# Mutating a minibinder against Peptidase M15

The target is Peptidase M15 from Fibrobacteraceae.

Target sequence: MLLFFCAICCAEWGPAEVHNLLIKRVQLKTGVYTGKLDAAMDSAGLVVVSEYHKVMGDSYRPTITSANDYGKHARRSKHYENKALDFRISDVPRNKRSQLVASIRQALGKRFNVFWEEKNTANEHLHIELKE

Starting binder sequence: DKKKIIKAQITVKQLNLQDAQAELVSLKQELERLEKKGGKKNKKKIKRTKKRIISTIASIYNLIIAIINLRKELKAV

The predicted pose of the binder on its target:
Amino acid sequence: MLLFFCAICCAEWGPAEVHNLLIKRVQLKTGVYTGKLDAAMDSAGLVVVSEYHKVMGDSYRPTITSANDYGKHARRSKHYENKALDFRISDVPRNKRSQLVASIRQALGKRFNVFWEEKNTANEHLHIELKE
Amino acid sequence: DKKKIIKAQITVKQLNLQDAQAELVSLKQELERLEKKGGKKNKKKIKRTKKRIISTIASIYNLIIAIINLRKELKAV
Repeated sequence: MLLFFCAICCAEWGPAEVHNLLIKRVQLKTGVYTGKLDAAMDSAGLVVVSEYHKVMGDSYRPTITSANDYGKHARRSKHYENKALDFRISDVPRNKRSQLVASIRQALGKRFNVFWEEKNTANEHLHIELKE
Repeated sequence: DKKKIIKAQITVKQLNLQDAQAELVSLKQELERLEKKGGKKNKKKIKRTKKRIISTIASIYNLIIAIINLRKELKAV
């Protein structure tokens, strides 16, 4: 009995556990598919959530507005490679958006591209992607 | 879960460190190639490559320190 519970408690931090935590900490827009997301993107997503918390508070759940969505991503196809995520930024106070984008870019480092796309429009969002 | 977020931060830093280490190797090879070719034609490129080497070494150092600090933070949680 106790050995069985001890084995369960010793379950490793693996790719599925990282992904499950990310999903728990975000909201998903209808139609967003994250089931095959690259493990590096799951980790990057959690880092992004941590940066949003510094601006929005620890209970805020950023919305992922795009991942691998059918037919939506023609240009770079990083979304179709499961190596990109788009986050809603319109919930963030306008005067804090530049600060947030800068802190995310710094936290993710050169391994990732970070773009604030469609600025000052109804469709503005934060795009992050894994370089390769 | 705070531990898992710190682990994700460490993973992202490790990816950046791996890239910086690979870039340093590449830059040292490029510098060696440029210095063998001849100094005067390549003076500007050599200076630029040396600057990038110094910058990359600084990045590696900062990434290692960041990882050490994150590992300390992880143990404290």

All structures and effects on binding described here are computed, not measured.

## V12M and D19E

Q: What happens when the starting binder, our first reference, takes V12M and D19E?

A: The pair is predicted to be strongly deleterious. In the reference's first helix, V12 rests against target S43, V47 and L108, while D19 forms a salt bridge with target R111. The mutant cannot be placed reliably on the target, and neither lengthened side chain can be blamed alone.

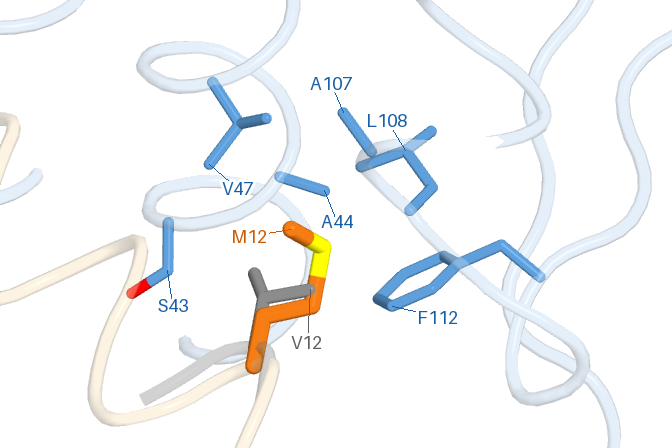
V12M overlaid on the reference pose near target S43, V47 and L108, with the old side chain gray, the new one orange and target residues blue. These views use one predicted model apiece and draw its polar contacts as dashes; the description keeps to bonds found in a majority of the models.

## N16D

Q: How does the binder respond to N16D?

A: Predicted affinity is far lower. Binder N16 hydrogen-bonds to the backbone of target L108, K110 and R111, whereas the mutant has no dependable binding pose. Aspartate is similar in shape, but its charged side chain cannot donate hydrogen bonds, which probably makes it a poor partner for backbone carbonyls.

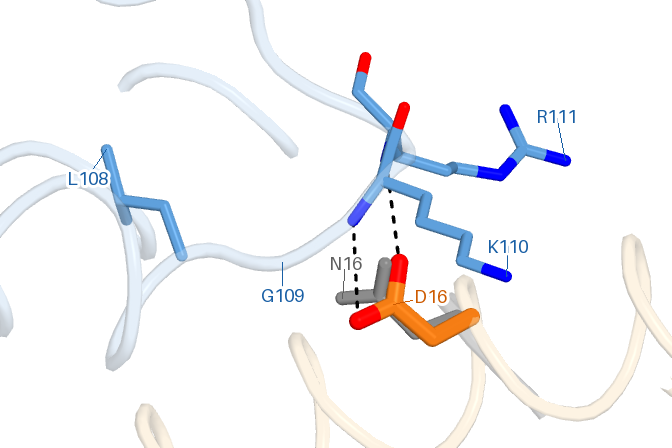
N16D beside target L108, G109, K110 and R111.

## K4R

Q: What does exchanging one positive residue for another, K4R, do?

A: It is predicted to be neutral, so K4 stays. The lysine lies against target W13 and L21. Arginine keeps L21 and trades W13 for a salt bridge with target E17, a gain and a loss that may cancel.

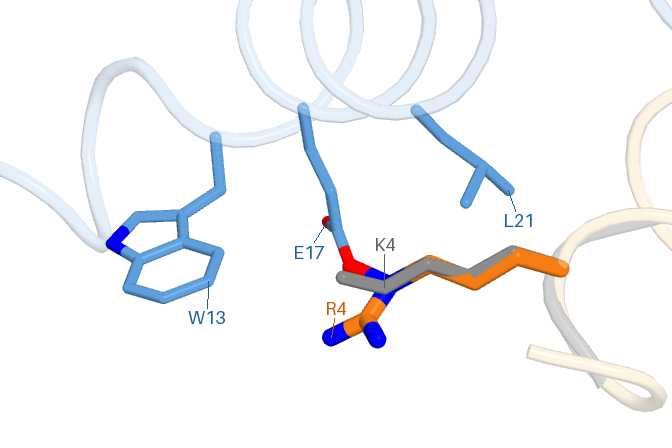
K4R with target W13, E17 and L21.

## D19G

Q: What follows from removing a side chain with D19G?

A: Predicted affinity is much higher, and this mutant becomes the reference. The salt bridge with target R111 disappears and glycine hardly reaches that residue, but the backbone of binder L15 gains a hydrogen bond to it. Removing the aspartate may let R111 settle against the helix in a way that outweighs the lost charge pair.

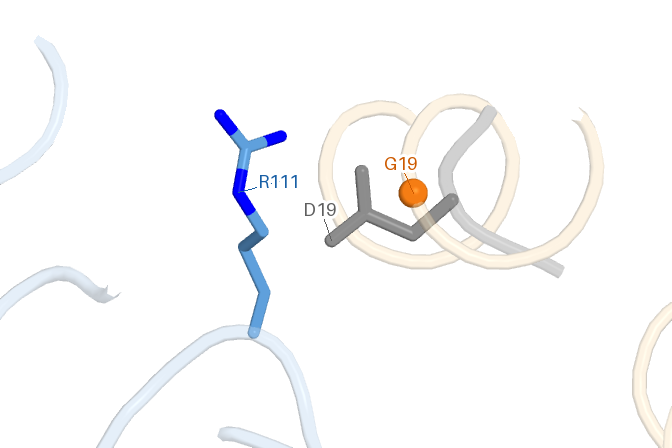
D19G next to target R111.

## Q9K

Q: Does adding a charge with Q9K matter?

A: Predicted affinity is about the same, and the reference keeps Q9. Both glutamine and lysine only graze target V47 and S50, so the position probably contributes little.

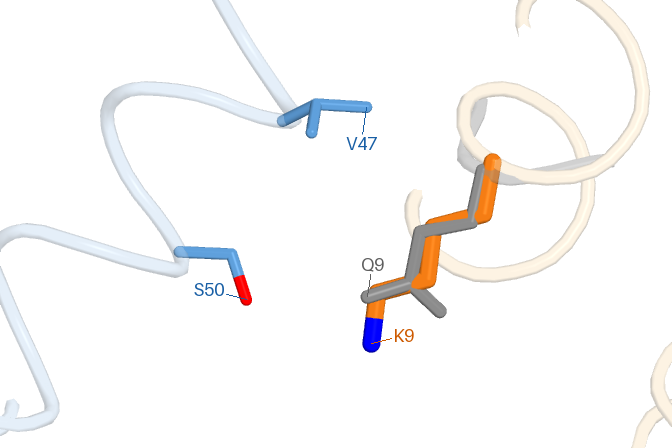
Q9K near target V47 and S50.

## L15D

Q: How does L15D fare?

A: It is predicted to be highly deleterious. Binder L15 contacts target A40 and F112, and with aspartate there no reliable complex emerges. The likely cost is pressing a charge, which prefers water, against a nonpolar patch.

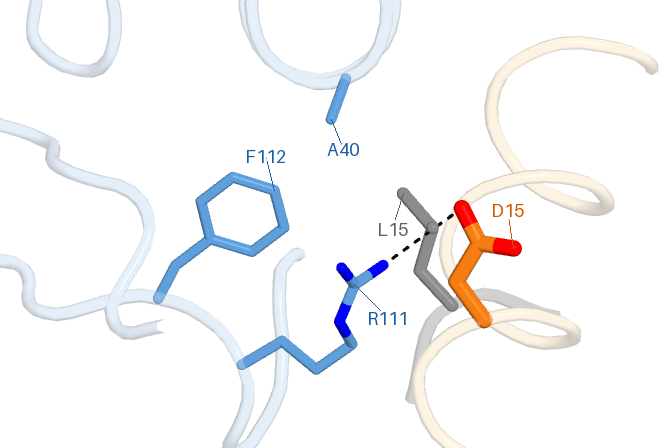
L15D with target A40, R111 and F112.

## L15I and S59D

Q: What is the effect of combining L15I with S59D?

A: The combination is predicted to be beneficial, and both mutations enter the reference. Isoleucine keeps the contacts with target A40 and F112 and leans on R111, though the backbone hydrogen bond to R111 is gone. On the binder's second helix, S59 has no consistent partner, whereas D59 forms a salt bridge with target K110. The gain could come from either change or both.

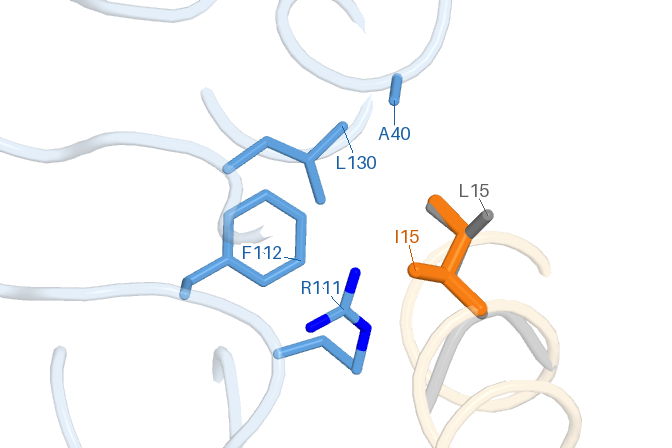
L15I among target A40, R111, F112 and L130.

## N16I and G19D

Q: What do N16I and G19D do together?

A: They lower predicted affinity sharply, leaving no trustworthy pose. An isoleucine side chain cannot make N16's hydrogen bonds to the target backbone, and G19D reverses an earlier favorable mutation. Both plausibly contribute.

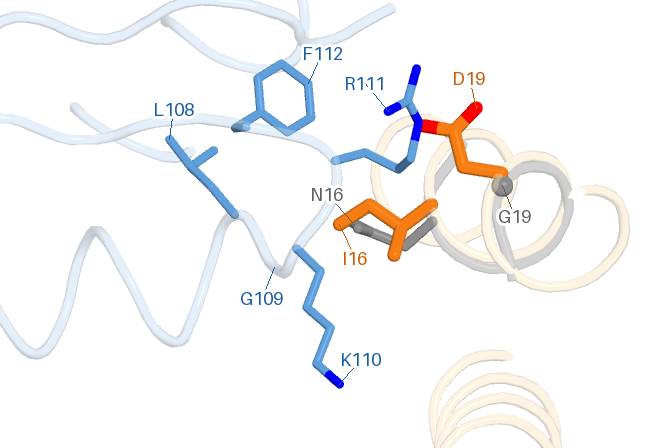
N16I and G19D overlaid on the reference pose, beside target L108 through F112.

## Q9V

Q: What if Q9V puts a nonpolar residue at binder position 9?

A: The mutation is predicted to be neutral and is not kept. Glutamine skims target V47 and S50, and valine skims only V47. As with Q9K, the position seems too peripheral for its chemistry to count.

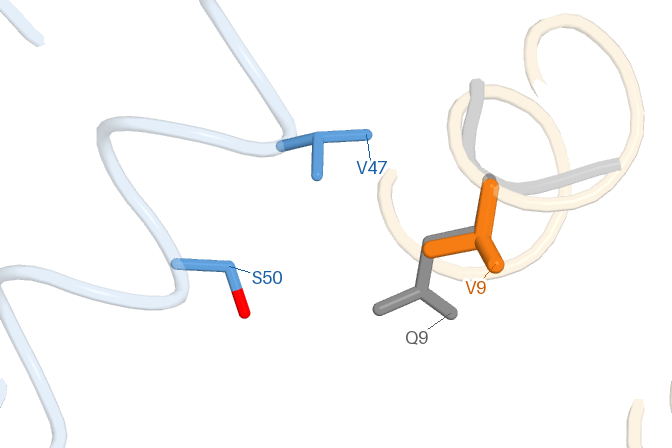
Q9V near target V47 and S50.

## I5Y

Q: What comes of introducing an aromatic ring with I5Y?

A: Predicted affinity is essentially unchanged, so I5 remains. Isoleucine touches target L46, and tyrosine reaches V49 as well. Covering more of this target helix brings no evident advantage.

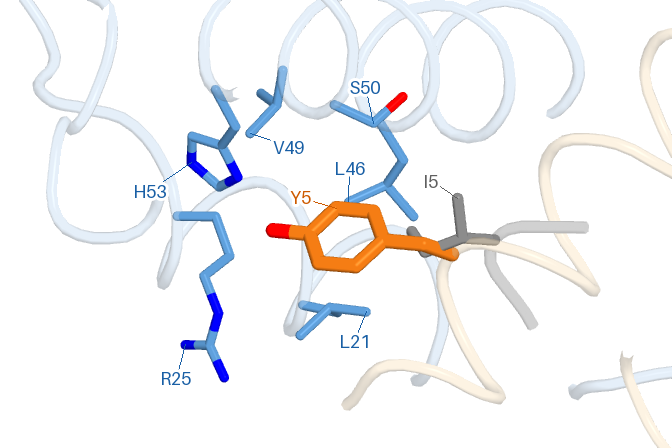
I5Y with surrounding target residues, including L46, V49, S50 and H53.

## A8S

Q: How does the binder take the added hydroxyl of A8S?

A: It is predicted to be deleterious. Serine sits against target S43 and L46 just as alanine does, but binder I5 loses its contact with L46 while binder K4 gains one with target E17. The larger, more polar side chain may fit this close approach less well and nudge its neighbors.

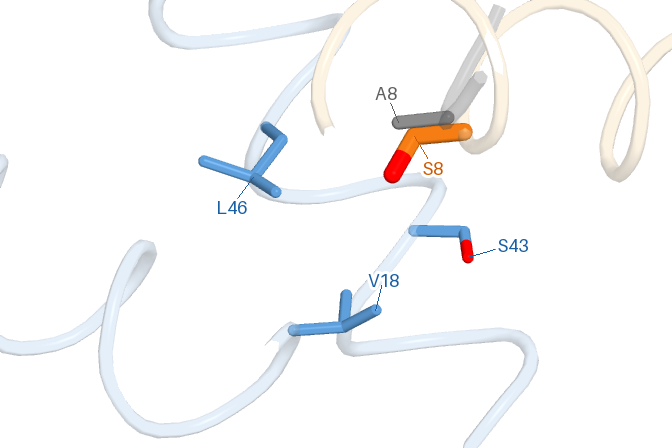
A8S with target V18, S43 and L46.

## V12H and N16Q

Q: Where do V12H and N16Q leave the binder?

A: Its predicted affinity is far lower, and its position on the target is uncertain. Histidine brings a polar ring to where valine meets target V47 and L108. Glutamine keeps the amide of N16 but extends it by one carbon, possibly out of register with the target backbone. The two effects cannot be separated here.

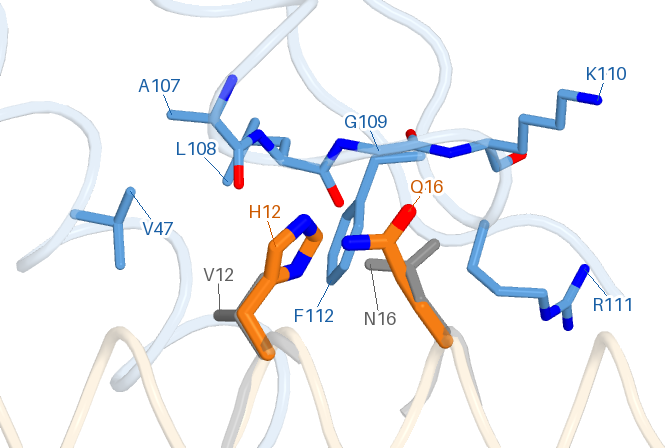
V12H and N16Q overlaid on the reference pose, near target V47 and A107 through F112.

## G19K

Q: What does a long, positive side chain do in G19K?

A: Predicted affinity is lower. Where glycine makes only faint contact, lysine lies along target R111 and hydrogen-bonds to the backbone of target E132. These added contacts do not explain the decline, although it fits the idea from D19G that R111 is better left uncrowded.

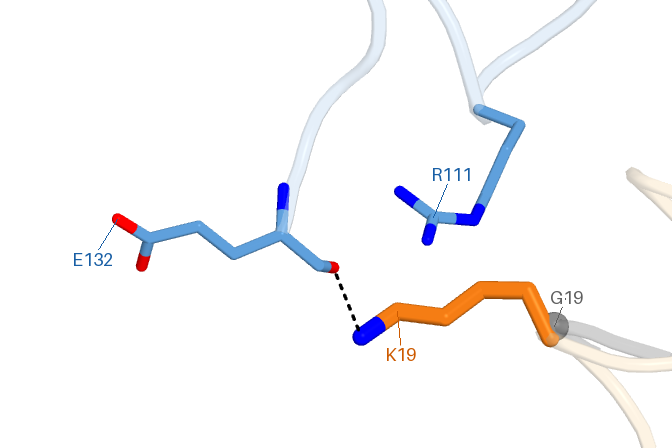
G19K with target R111 and E132.

## D1L and N16S

Q: How does a mutant carrying D1L and N16S compare with the reference?

A: The pair is predicted to be severely deleterious, and no well-defined pose is found. Leucine cannot form the salt bridge that binder D1 makes with target R25, and serine may be too short to reproduce N16's hydrogen bonds. The N16D result casts suspicion on position 16, but D1L may share the blame.

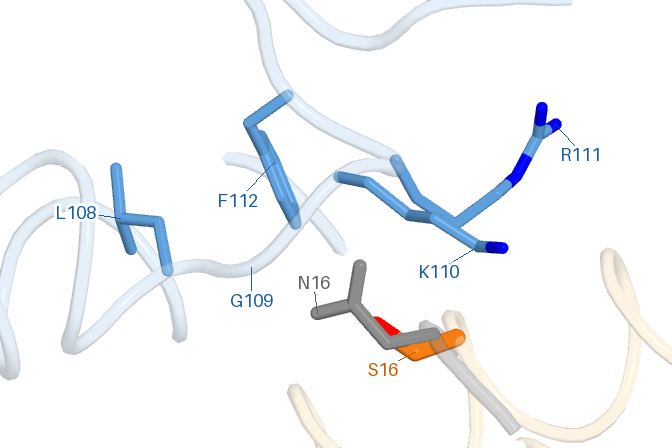
N16S beside target L108 through F112.

## N16T and G19I

Q: What happens with two beta-branched residues, N16T and G19I?

A: Predicted affinity falls steeply. The binder adopts a different pose, with T16 against target V47 and I19 against target L108. Position 16 no longer hydrogen-bonds to the target backbone, and the new nonpolar contacts apparently cannot make up for the original arrangement.

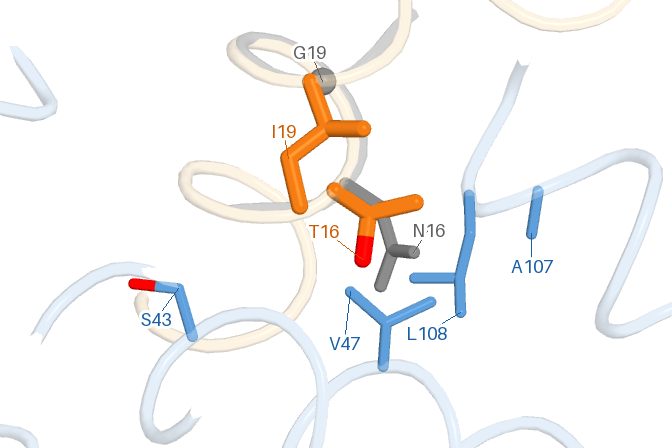
N16T and G19I, with the reference binder overlaid on the mutant's pose, near target S43, V47, A107 and L108.

## K4I

Q: What is the result of removing a charge with K4I?

A: The mutation is predicted to be beneficial and joins the reference. Lysine contacts target W13 and L21, whereas isoleucine nestles against E17, V18 and L21. Binder D1 also gains contact with target L21, while binder I5 loses target L46. Since arginine's salt bridge brings no gain here, compact nonpolar packing seems to suit this helix surface better than a long, charged side chain.

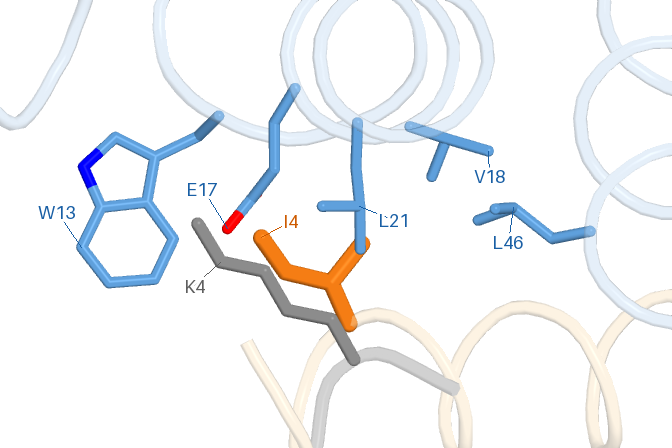
K4I among target W13, E17, V18, L21 and L46.

## V12I and V77A

Q: Do V12I and V77A change the picture?

A: Together they are predicted to be neutral, and neither is kept. Isoleucine at position 12 retains target S43 and L108 and exchanges V47 for A44 and F112. Binder position 77 has no stable target contact in either form, which suggests that position 12 tolerates a slightly larger aliphatic residue without profiting from it.

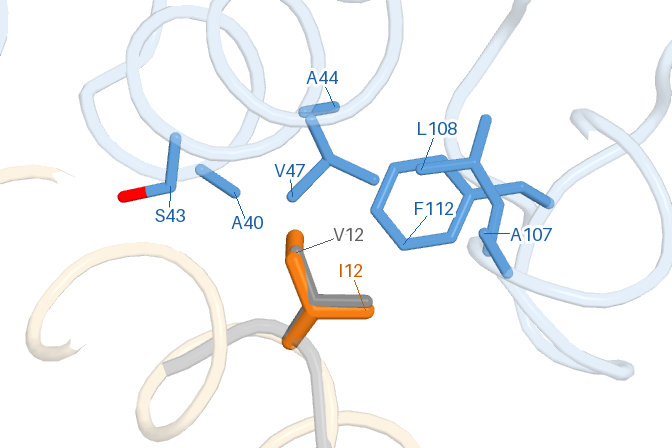
V12I with nearby target residues, including S43, A44, V47, L108 and F112.

## A8L and D59N

Q: What do A8L and D59N do in combination?

A: Predicted affinity is much lower. Leucine still meets target S43 and L46, but the binder shifts: its I4 leaves target E17 and V18 for W13, and its D1 loses target L21. Meanwhile, binder N59 only brushes target K110, with no salt bridge. Crowding at position 8 and the lost charge pair are both plausible causes.

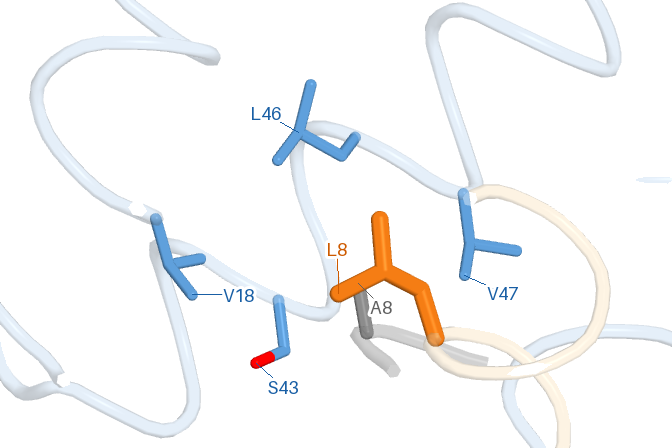
A8L with target V18, S43, L46 and V47.

## The resulting design

The best design overall carries K4I, L15I, D19G and S59D. Its predicted affinity is far higher than that of the starting binder, and its interface is modelled with confidence.

Final binder sequence: DKKIIIKAQITVKQINLQGAQAELVSLKQELERLEKKGGKKNKKKIKRTKKRIISTIADIYNLIIAIINLRKELKAV

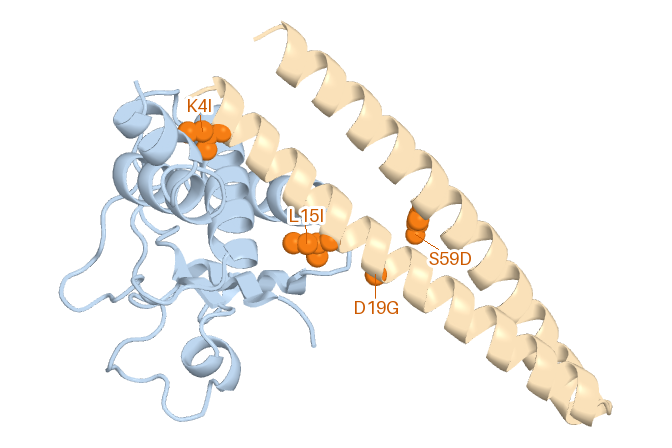
The whole final complex, with the target pale blue, the binder pale orange and side chains that differ from the start as orange spheres.

## What this target wants from a binder

The predictions favor a first helix that presents a mostly nonpolar face. Isoleucine suits binder position 4, against target E17, V18 and L21. Position 8 appears to need a small residue such as alanine against target S43 and L46, with binder T11 also resting on S43. Position 12 takes valine or isoleucine near target L108, and position 15 takes leucine or isoleucine over target A40 and F112.

Among polar residues, they favor asparagine at binder position 16, hydrogen-bonded to the backbone of target L108, K110 and R111. Every mutant that replaces it has far lower predicted affinity, though only N16D tests it alone. Glycine is preferred at position 19, probably to leave room for target R111. Salt bridges from binder D1 to target R25 and from binder D59 to target K110 complete the interface, although neither is tested in isolation.

The predictions argue against aspartate at positions 15 or 16, larger or more polar residues at 8, and charged side chains at 19. Extra contacts are not enough in themselves: R4 and Y5 each reach a new partner without raising predicted affinity, and K19 does so while lowering it.